# Residue replacements in a minibinder against a DUF1877 family protein

The target was a DUF1877 family protein from Micrococcaceae.

Target sequence: MKDTYDAVGQLQLDNPRDWYSAEELNLLLEDPEPSEELWWNTTATREWEQLVSVPQIAQVLQLVTEEGHTFQIEGEEPIDKYAQGARLADGNFMLELAVIDGCAYNMRIAHGPNADQASSHPDEDVEAYGPQSLTLAQTYEVLAGWVSGKGLPPGYGGSIHIYG

Starting binder sequence: SRYEITMEDFEELEEEIEEAIKKVKSPKKKEDLEVLLSRLEDLEEKFEEFIEENLEENENLRKKLENRYYFIEEVLEMVIEDMKR

All structures and outcomes below were computed rather than measured, and may not reflect real binding.

## Design 1: p.Lys28Arg, p.Asn67Arg and p.Met78Gly

In essence, p.Lys28Arg, p.Asn67Arg and p.Met78Gly greatly reduced predicted binding. In the starting binder, Lys28 in helix 2 formed a salt bridge with target Glu66. In helix 3, Asn67 hydrogen-bonded to target Tyr82 and Gln84, and Met78 rested on target Leu88. The variant could not be placed reliably on the target. Arginine may have crowded position 67, or glycine loosened the helix, but neither was tested alone. The starting binder remained the incumbent, the best design so far.

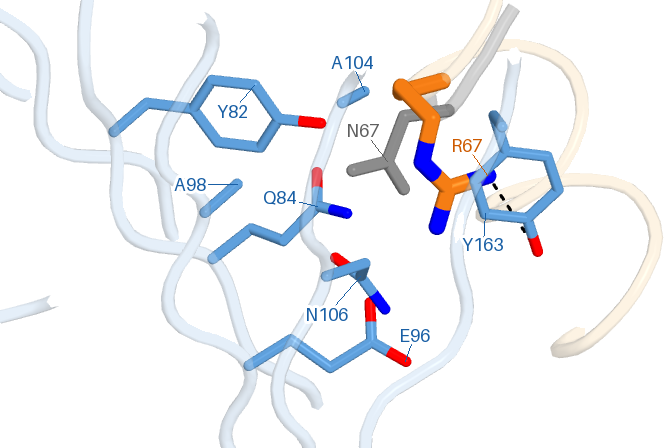
The p.Asn67Arg site, with the old side chain in gray, the new in orange and target residues, including Tyr82, Gln84 and Tyr163, in blue. Here and below, any dashes link polar atoms that lie close in one sampled model; the text goes by what most predictions agree on, which may be fewer bonds.

## Design 2: p.Asp82Glu

For p.Asp82Glu, binding was expected to hold about level. Both side chains lay against target Glu67 from the end of helix 3, so the longer acid presumably left the charge repulsion unresolved. The replacement was not kept.

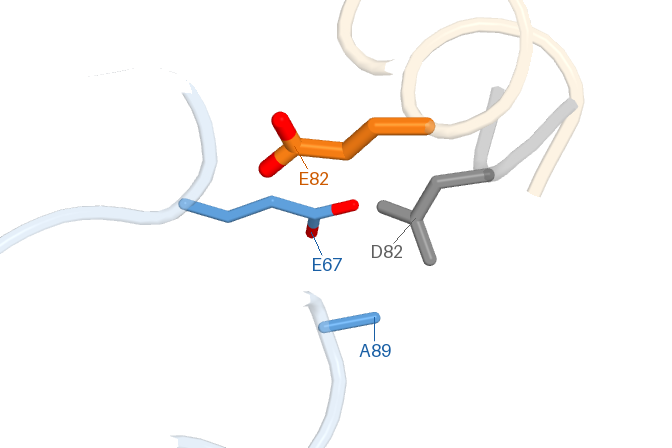
The p.Asp82Glu site beside target Glu67 and Ala89.

## Design 3: p.Asn67Ser

Against the incumbent, p.Asn67Ser was predicted to be roughly equivalent. The smaller serine preserved the hydrogen bonds to target Tyr82 and Gln84 and added one to target Asn106, but no longer packed against that tyrosine. Binder Arg39 also lost its hydrogen bond to target Asn41. Gains and losses may have cancelled, and the incumbent stood.

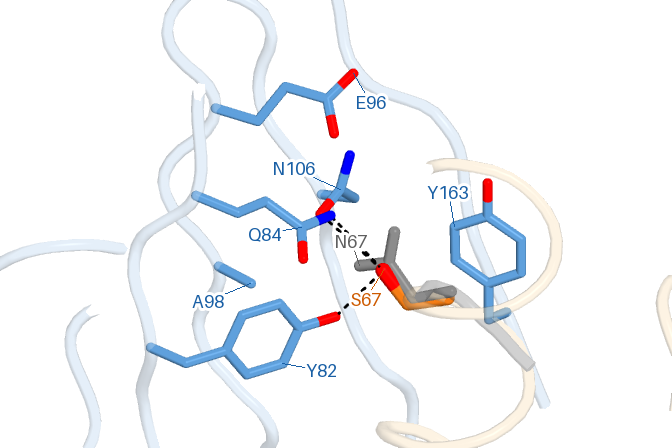
The p.Asn67Ser site with target Tyr82, Gln84 and Asn106.

## Design 4: p.Arg2Trp and p.Phe71Tyr

Following p.Arg2Trp and p.Phe71Tyr, modelled binding was sharply reduced. Binder Arg2 had only grazed the target, whereas Phe71 lay across target strand residues Thr70, Gln84, Gly85, Ala86 and Met94. An added hydroxyl may have been hard to bury there, although no dependable complex emerged to confirm this. Both replacements were discarded.

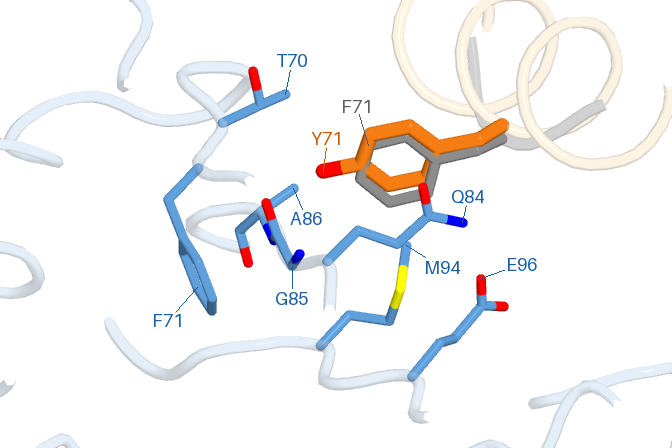
The p.Phe71Tyr site with target Gln84, Gly85, Ala86 and Met94.

## Design 5: p.Tyr70Asn and p.Asp82Tyr

The net effect of p.Tyr70Asn and p.Asp82Tyr was a large drop in predicted binding. Binder Tyr70 had packed against target Tyr163, an aromatic contact that asparagine would reproduce poorly. Tyrosine at position 82 removed a like charge near target Glu67 but added bulk. With the binding geometry uncertain, the cause stayed unresolved, and neither was kept.

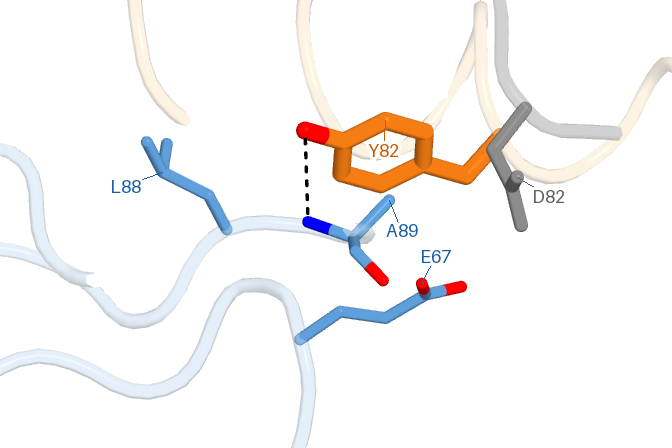
The p.Asp82Tyr site with target Glu67, Leu88 and Ala89.

## Design 6: p.Lys63Tyr

For p.Lys63Tyr, binding was expected to rise substantially. In helix 3, the lysine had touched target Ile100 and Cys103 and hydrogen-bonded to the backbone of target Gly102. Tyrosine instead lay against target Gly102, Cys103 and the terminal Gly164. A broad, rigid ring probably covered these small residues better than a flexible, charged chain. Elsewhere, binder Val75 gained contact with target Thr70, while binder Lys28 lost its salt bridge. This design became the incumbent.

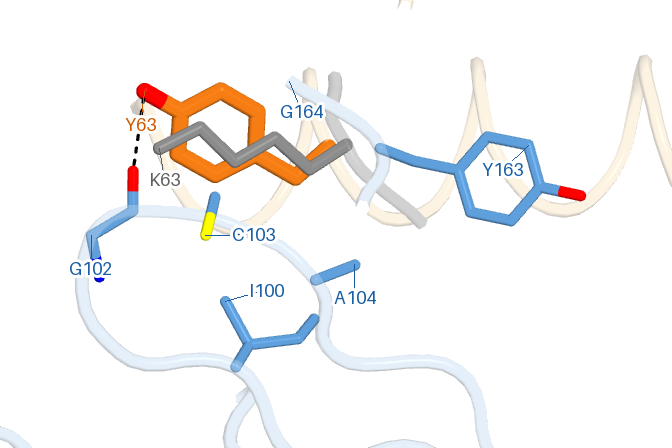
The p.Lys63Tyr site with target Gly102, Cys103 and Gly164.

## Design 7: p.Arg2Tyr, p.Arg39Asp and p.Asn67Ser

Compared with the incumbent, p.Arg2Tyr, p.Arg39Asp and p.Asn67Ser gave stronger predicted binding. In helix 2, Arg39 had bonded to the backbone of target Thr42, whereas Asp39 hydrogen-bonded to target Thr43 and Thr70, whose hydroxyls suit a carboxylate. Binder Ser67 again bonded to target Asn106, and binder Tyr2 made no lasting contact.

Binder Lys28 regained its salt bridge, Arg68 lost one with target Glu74, and binder Asp32 gave up a hydrogen bond to target His69 and sat near the like-charged target Glu67. Serine alone had been neutral earlier, making Asp39 a plausible but unproven contributor. All three were carried forward.

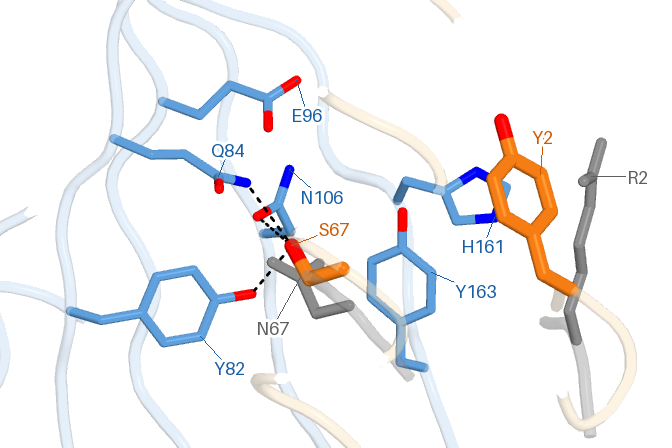
The p.Asn67Ser and p.Arg2Tyr sites with target Tyr82, Gln84, Asn106 and Tyr163.

## Design 8: p.Leu36Gln, p.Lys46Arg and p.Arg68Lys

After p.Leu36Gln, p.Lys46Arg and p.Arg68Lys, computed binding was reduced. Binder Arg46 and Lys68 each gained a salt bridge with target Glu74, while position 36 remained marginal. However, Lys68 bonded to target Gln72 without reproducing arginine's packing there or its hydrogen bond to target Thr70, and binder Asn60 lost hold of target Ile79. The new charge pairs apparently did not compensate, and the set was dropped.

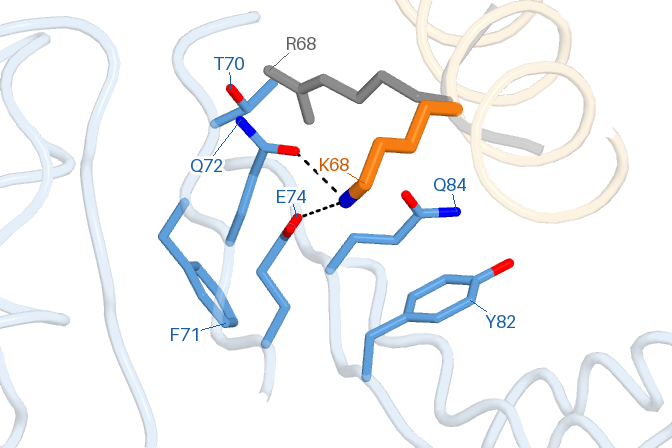
The p.Arg68Lys site with target Thr70, Gln72 and Glu74.

## Design 9: p.Asp32Asn and p.Met78Lys

What p.Asp32Asn and p.Met78Lys did was boost predicted binding. Where Asp32 had faced the negative charge of target Glu67, neutral Asn32 packed against that residue and hydrogen-bonded to its backbone. Binder Lys78 kept methionine's contact with target Leu88 but not with target Met94, and binder Asp39 gained a salt bridge to target Arg46. Relief of repulsion was a likely explanation, though it was not isolated. Both entered the incumbent.

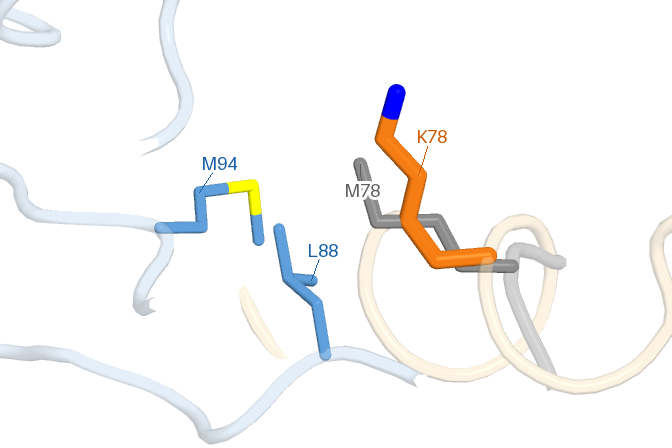
The p.Met78Lys site with target Leu88 and Met94.

## Design 10: p.Leu36Tyr, p.Glu66Pro and p.Val79Arg

For p.Leu36Tyr, p.Glu66Pro and p.Val79Arg, binding was expected to fall steeply. Target Glu67 gained a backbone hydrogen bond with binder Tyr36 and a salt bridge with binder Arg79, but lost the equivalent links to binder Asn32 and Lys29, so it largely swapped partners. Binder Pro66 touched target Tyr163, yet proline lacks a backbone amide hydrogen and may have destabilized helix 3. None was retained.

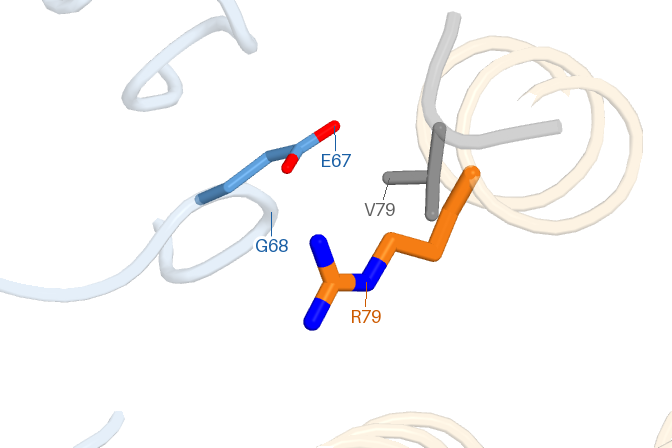
The p.Val79Arg site with target Glu67 and Gly68.

## Design 11: p.Lys28Tyr and p.Phe71Ile

Relative to the incumbent, p.Lys28Tyr with p.Phe71Ile was modelled as a far weaker binder. Binder Phe71 had spanned target Gln84, Gly85, Ala86, Met94 and Glu96, of which isoleucine reached only Gln84. Binder Tyr28 replaced the salt bridge to target Glu66 with a hydrogen bond, and binder Asn32 and Val35 lost packing. The branched isoleucine probably could not cover the strand as a flat ring did, although the helix 2 losses may also have mattered. The incumbent stood.

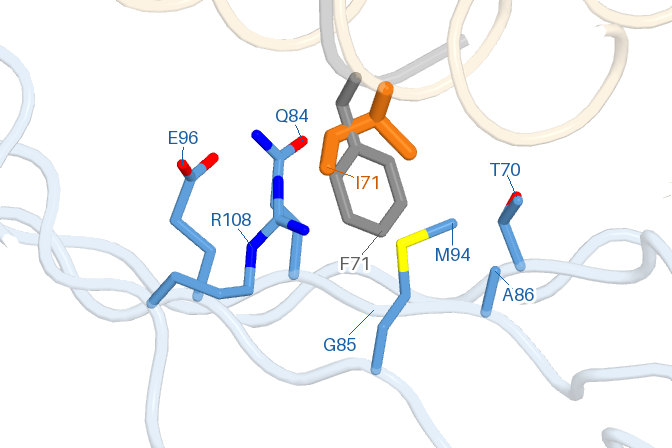
The p.Phe71Ile site with target Gln84, Gly85, Ala86 and Met94.

## Design 12: p.Val35Ala and p.Val79Ile

Taken together, p.Val35Ala and p.Val79Ile boosted predicted binding. Alanine only brushed target Thr43 and His69, where valine had packed, and Ile79 preserved the contact with target Glu67. Binder Asp39 settled against target Thr43 and lost its salt bridge to target Arg46. A smaller residue may have let helix 2 sit more comfortably, but the contacts did not clearly explain the gain. Both were carried forward.

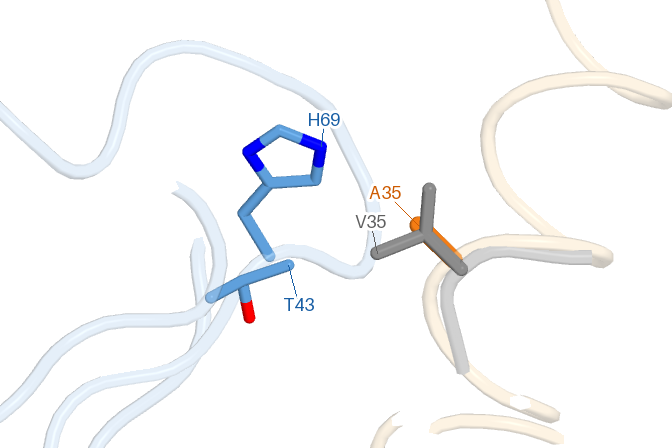
The p.Val35Ala site with target Thr43 and His69.

## Design 13: p.Lys64Arg

For p.Lys64Arg, binding was expected to stay about the same. Like lysine, this helix 3 arginine hydrogen-bonded to target Gln72 and paired with target Glu74. It also bonded to target Gln84, while binder Ser67 lost hydrogen bonds to target Gln84 and Asn106. The polar network seemed merely rearranged, and lysine stayed.

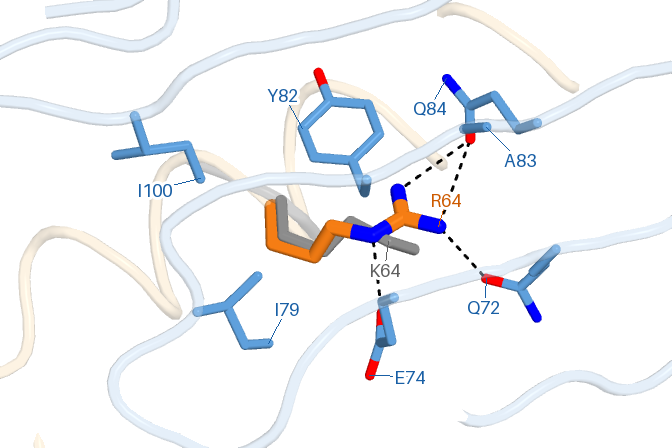
The p.Lys64Arg site with target Gln72, Glu74 and Gln84.

## Design 14: p.Asn60Lys and p.Lys64Arg

Following p.Asn60Lys and p.Lys64Arg, predicted binding was essentially unaltered. Near the start of helix 3, Lys60 exchanged asparagine's hydrogen bond to the backbone of target Ile79 for a salt bridge with target Asp80, still touching target Ile100. Binder Arg64 repeated its trade with Ser67. The exchanges appeared even, and neither was adopted.

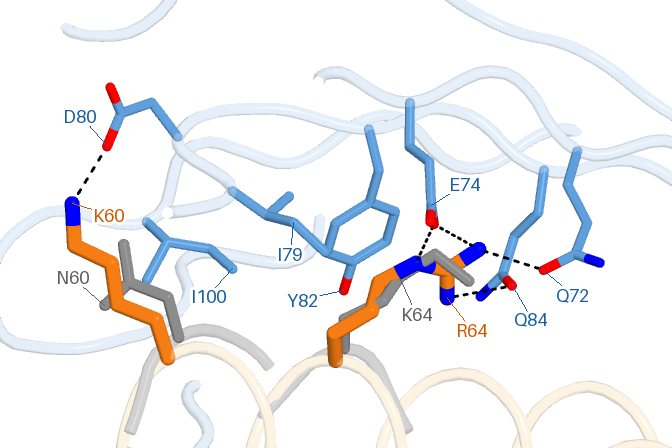
The p.Lys64Arg and p.Asn60Lys sites with target Glu74, Ile79 and Asp80.

## Design 15: p.Tyr3Phe, p.Lys64Asn and p.Phe71Tyr

In essence, p.Tyr3Phe, p.Lys64Asn and p.Phe71Tyr severely reduced predicted binding. No trustworthy bound arrangement was obtained. Binder Tyr3 had made no stable contact, but asparagine at position 64 removed the charge that paired with target Glu74. Tyrosine at position 71 again accompanied a large loss, which suggested, without proving, that its hydroxyl fitted poorly. The incumbent was unchanged.

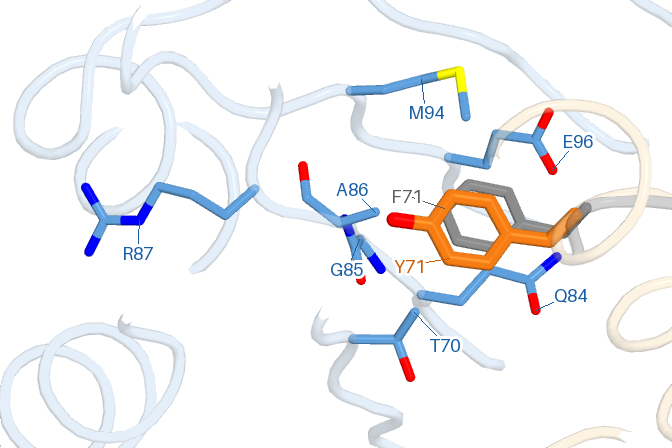
The p.Phe71Tyr site, overlaid on the earlier design's pose, with target Gln84, Gly85, Ala86 and Met94.

## Design 16: p.Asn60Lys, p.Lys64Arg and p.Glu66Asp

For p.Asn60Lys, p.Lys64Arg and p.Glu66Asp, binding was expected to hold roughly steady. Binder Lys60 and Arg64 behaved as in design 14, and Ser67 again lost hydrogen bonds. Binder Asp66 leaned on target Tyr163, which glutamate had scarcely reached, without evident benefit. The set was not kept.

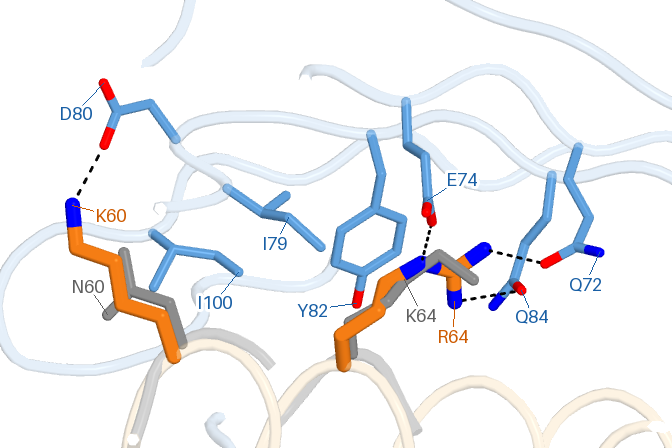
The p.Lys64Arg and p.Asn60Lys sites with target Gln72, Glu74, Asp80 and Gln84.

## Design 17: p.Leu61Phe, p.Tyr63Phe and p.Ser67Leu

Against the incumbent, p.Leu61Phe, p.Tyr63Phe and p.Ser67Leu gave about equivalent computed binding. Binder position 61 stayed peripheral, and Phe63 still covered target Cys103, Ala104 and Gly164, suggesting that the ring mattered more than the hydroxyl. Binder Leu67 gave up serine's side-chain hydrogen bonds for wider packing that included target Ile100, Ala104 and Asn106. This may have offset both those bonds and the one binder Lys64 lost to target Gln72. The incumbent was retained.

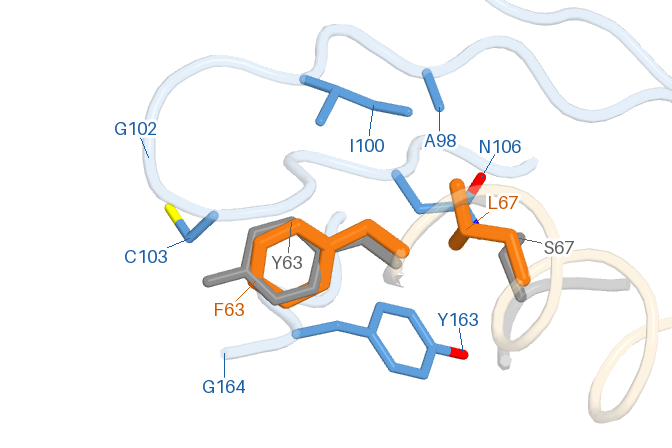
The p.Ser67Leu and p.Tyr63Phe sites with target Ile100, Cys103, Asn106 and Tyr163.

## The accumulated replacements

Design 12 was the best overall, with a confidently modelled interface and far better predicted binding than the start. It carried p.Arg2Tyr, p.Asp32Asn, p.Val35Ala, p.Arg39Asp, p.Lys63Tyr, p.Asn67Ser, p.Met78Lys and p.Val79Ile.

Final binder sequence: SYYEITMEDFEELEEEIEEAIKKVKSPKKKENLEALLSDLEDLEEKFEEFIEENLEENENLRYKLESRYYFIEEVLEKIIEDMKR

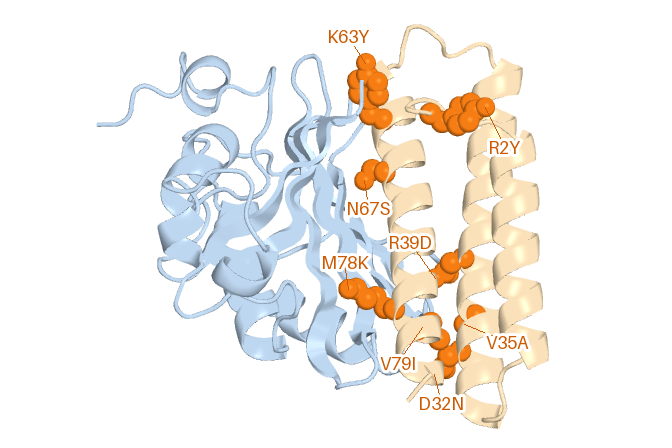
The final complex, with the target in pale blue, the binder in pale orange and side chains that differ from the start as orange spheres.

## What the predictions favored

Binder helix 3 carried most of the interface. The predictions favored an aromatic ring at position 63, against target Cys103 and Gly164, the only gain traced to a single replacement. They also favored keeping Phe71 over target Gly85, Ala86 and Met94, and binder Tyr70 against target Tyr163. Position 64 suited lysine or arginine facing target Glu74, and position 68 retained arginine beside target Thr70 and Gln72. Position 67 accepted asparagine, serine or leucine, and position 60 asparagine or lysine.

On helix 2, the favored combination was neutral Asn32 beside target Glu67, a small residue at position 35, and binder Asp39 bonding to target Thr43 and Thr70. Salt bridges flanked these, from binder Lys28, Lys29 and Asp42 to target Glu66, Glu67 and Arg46, respectively.

The predictions most disfavored designs with tyrosine or isoleucine at position 71, proline or glycine within helix 3, arginine at 67, or no ring at 70, although each came with other replacements. New salt bridges brought no predicted gain when existing hydrogen bonds and packing were given up for them.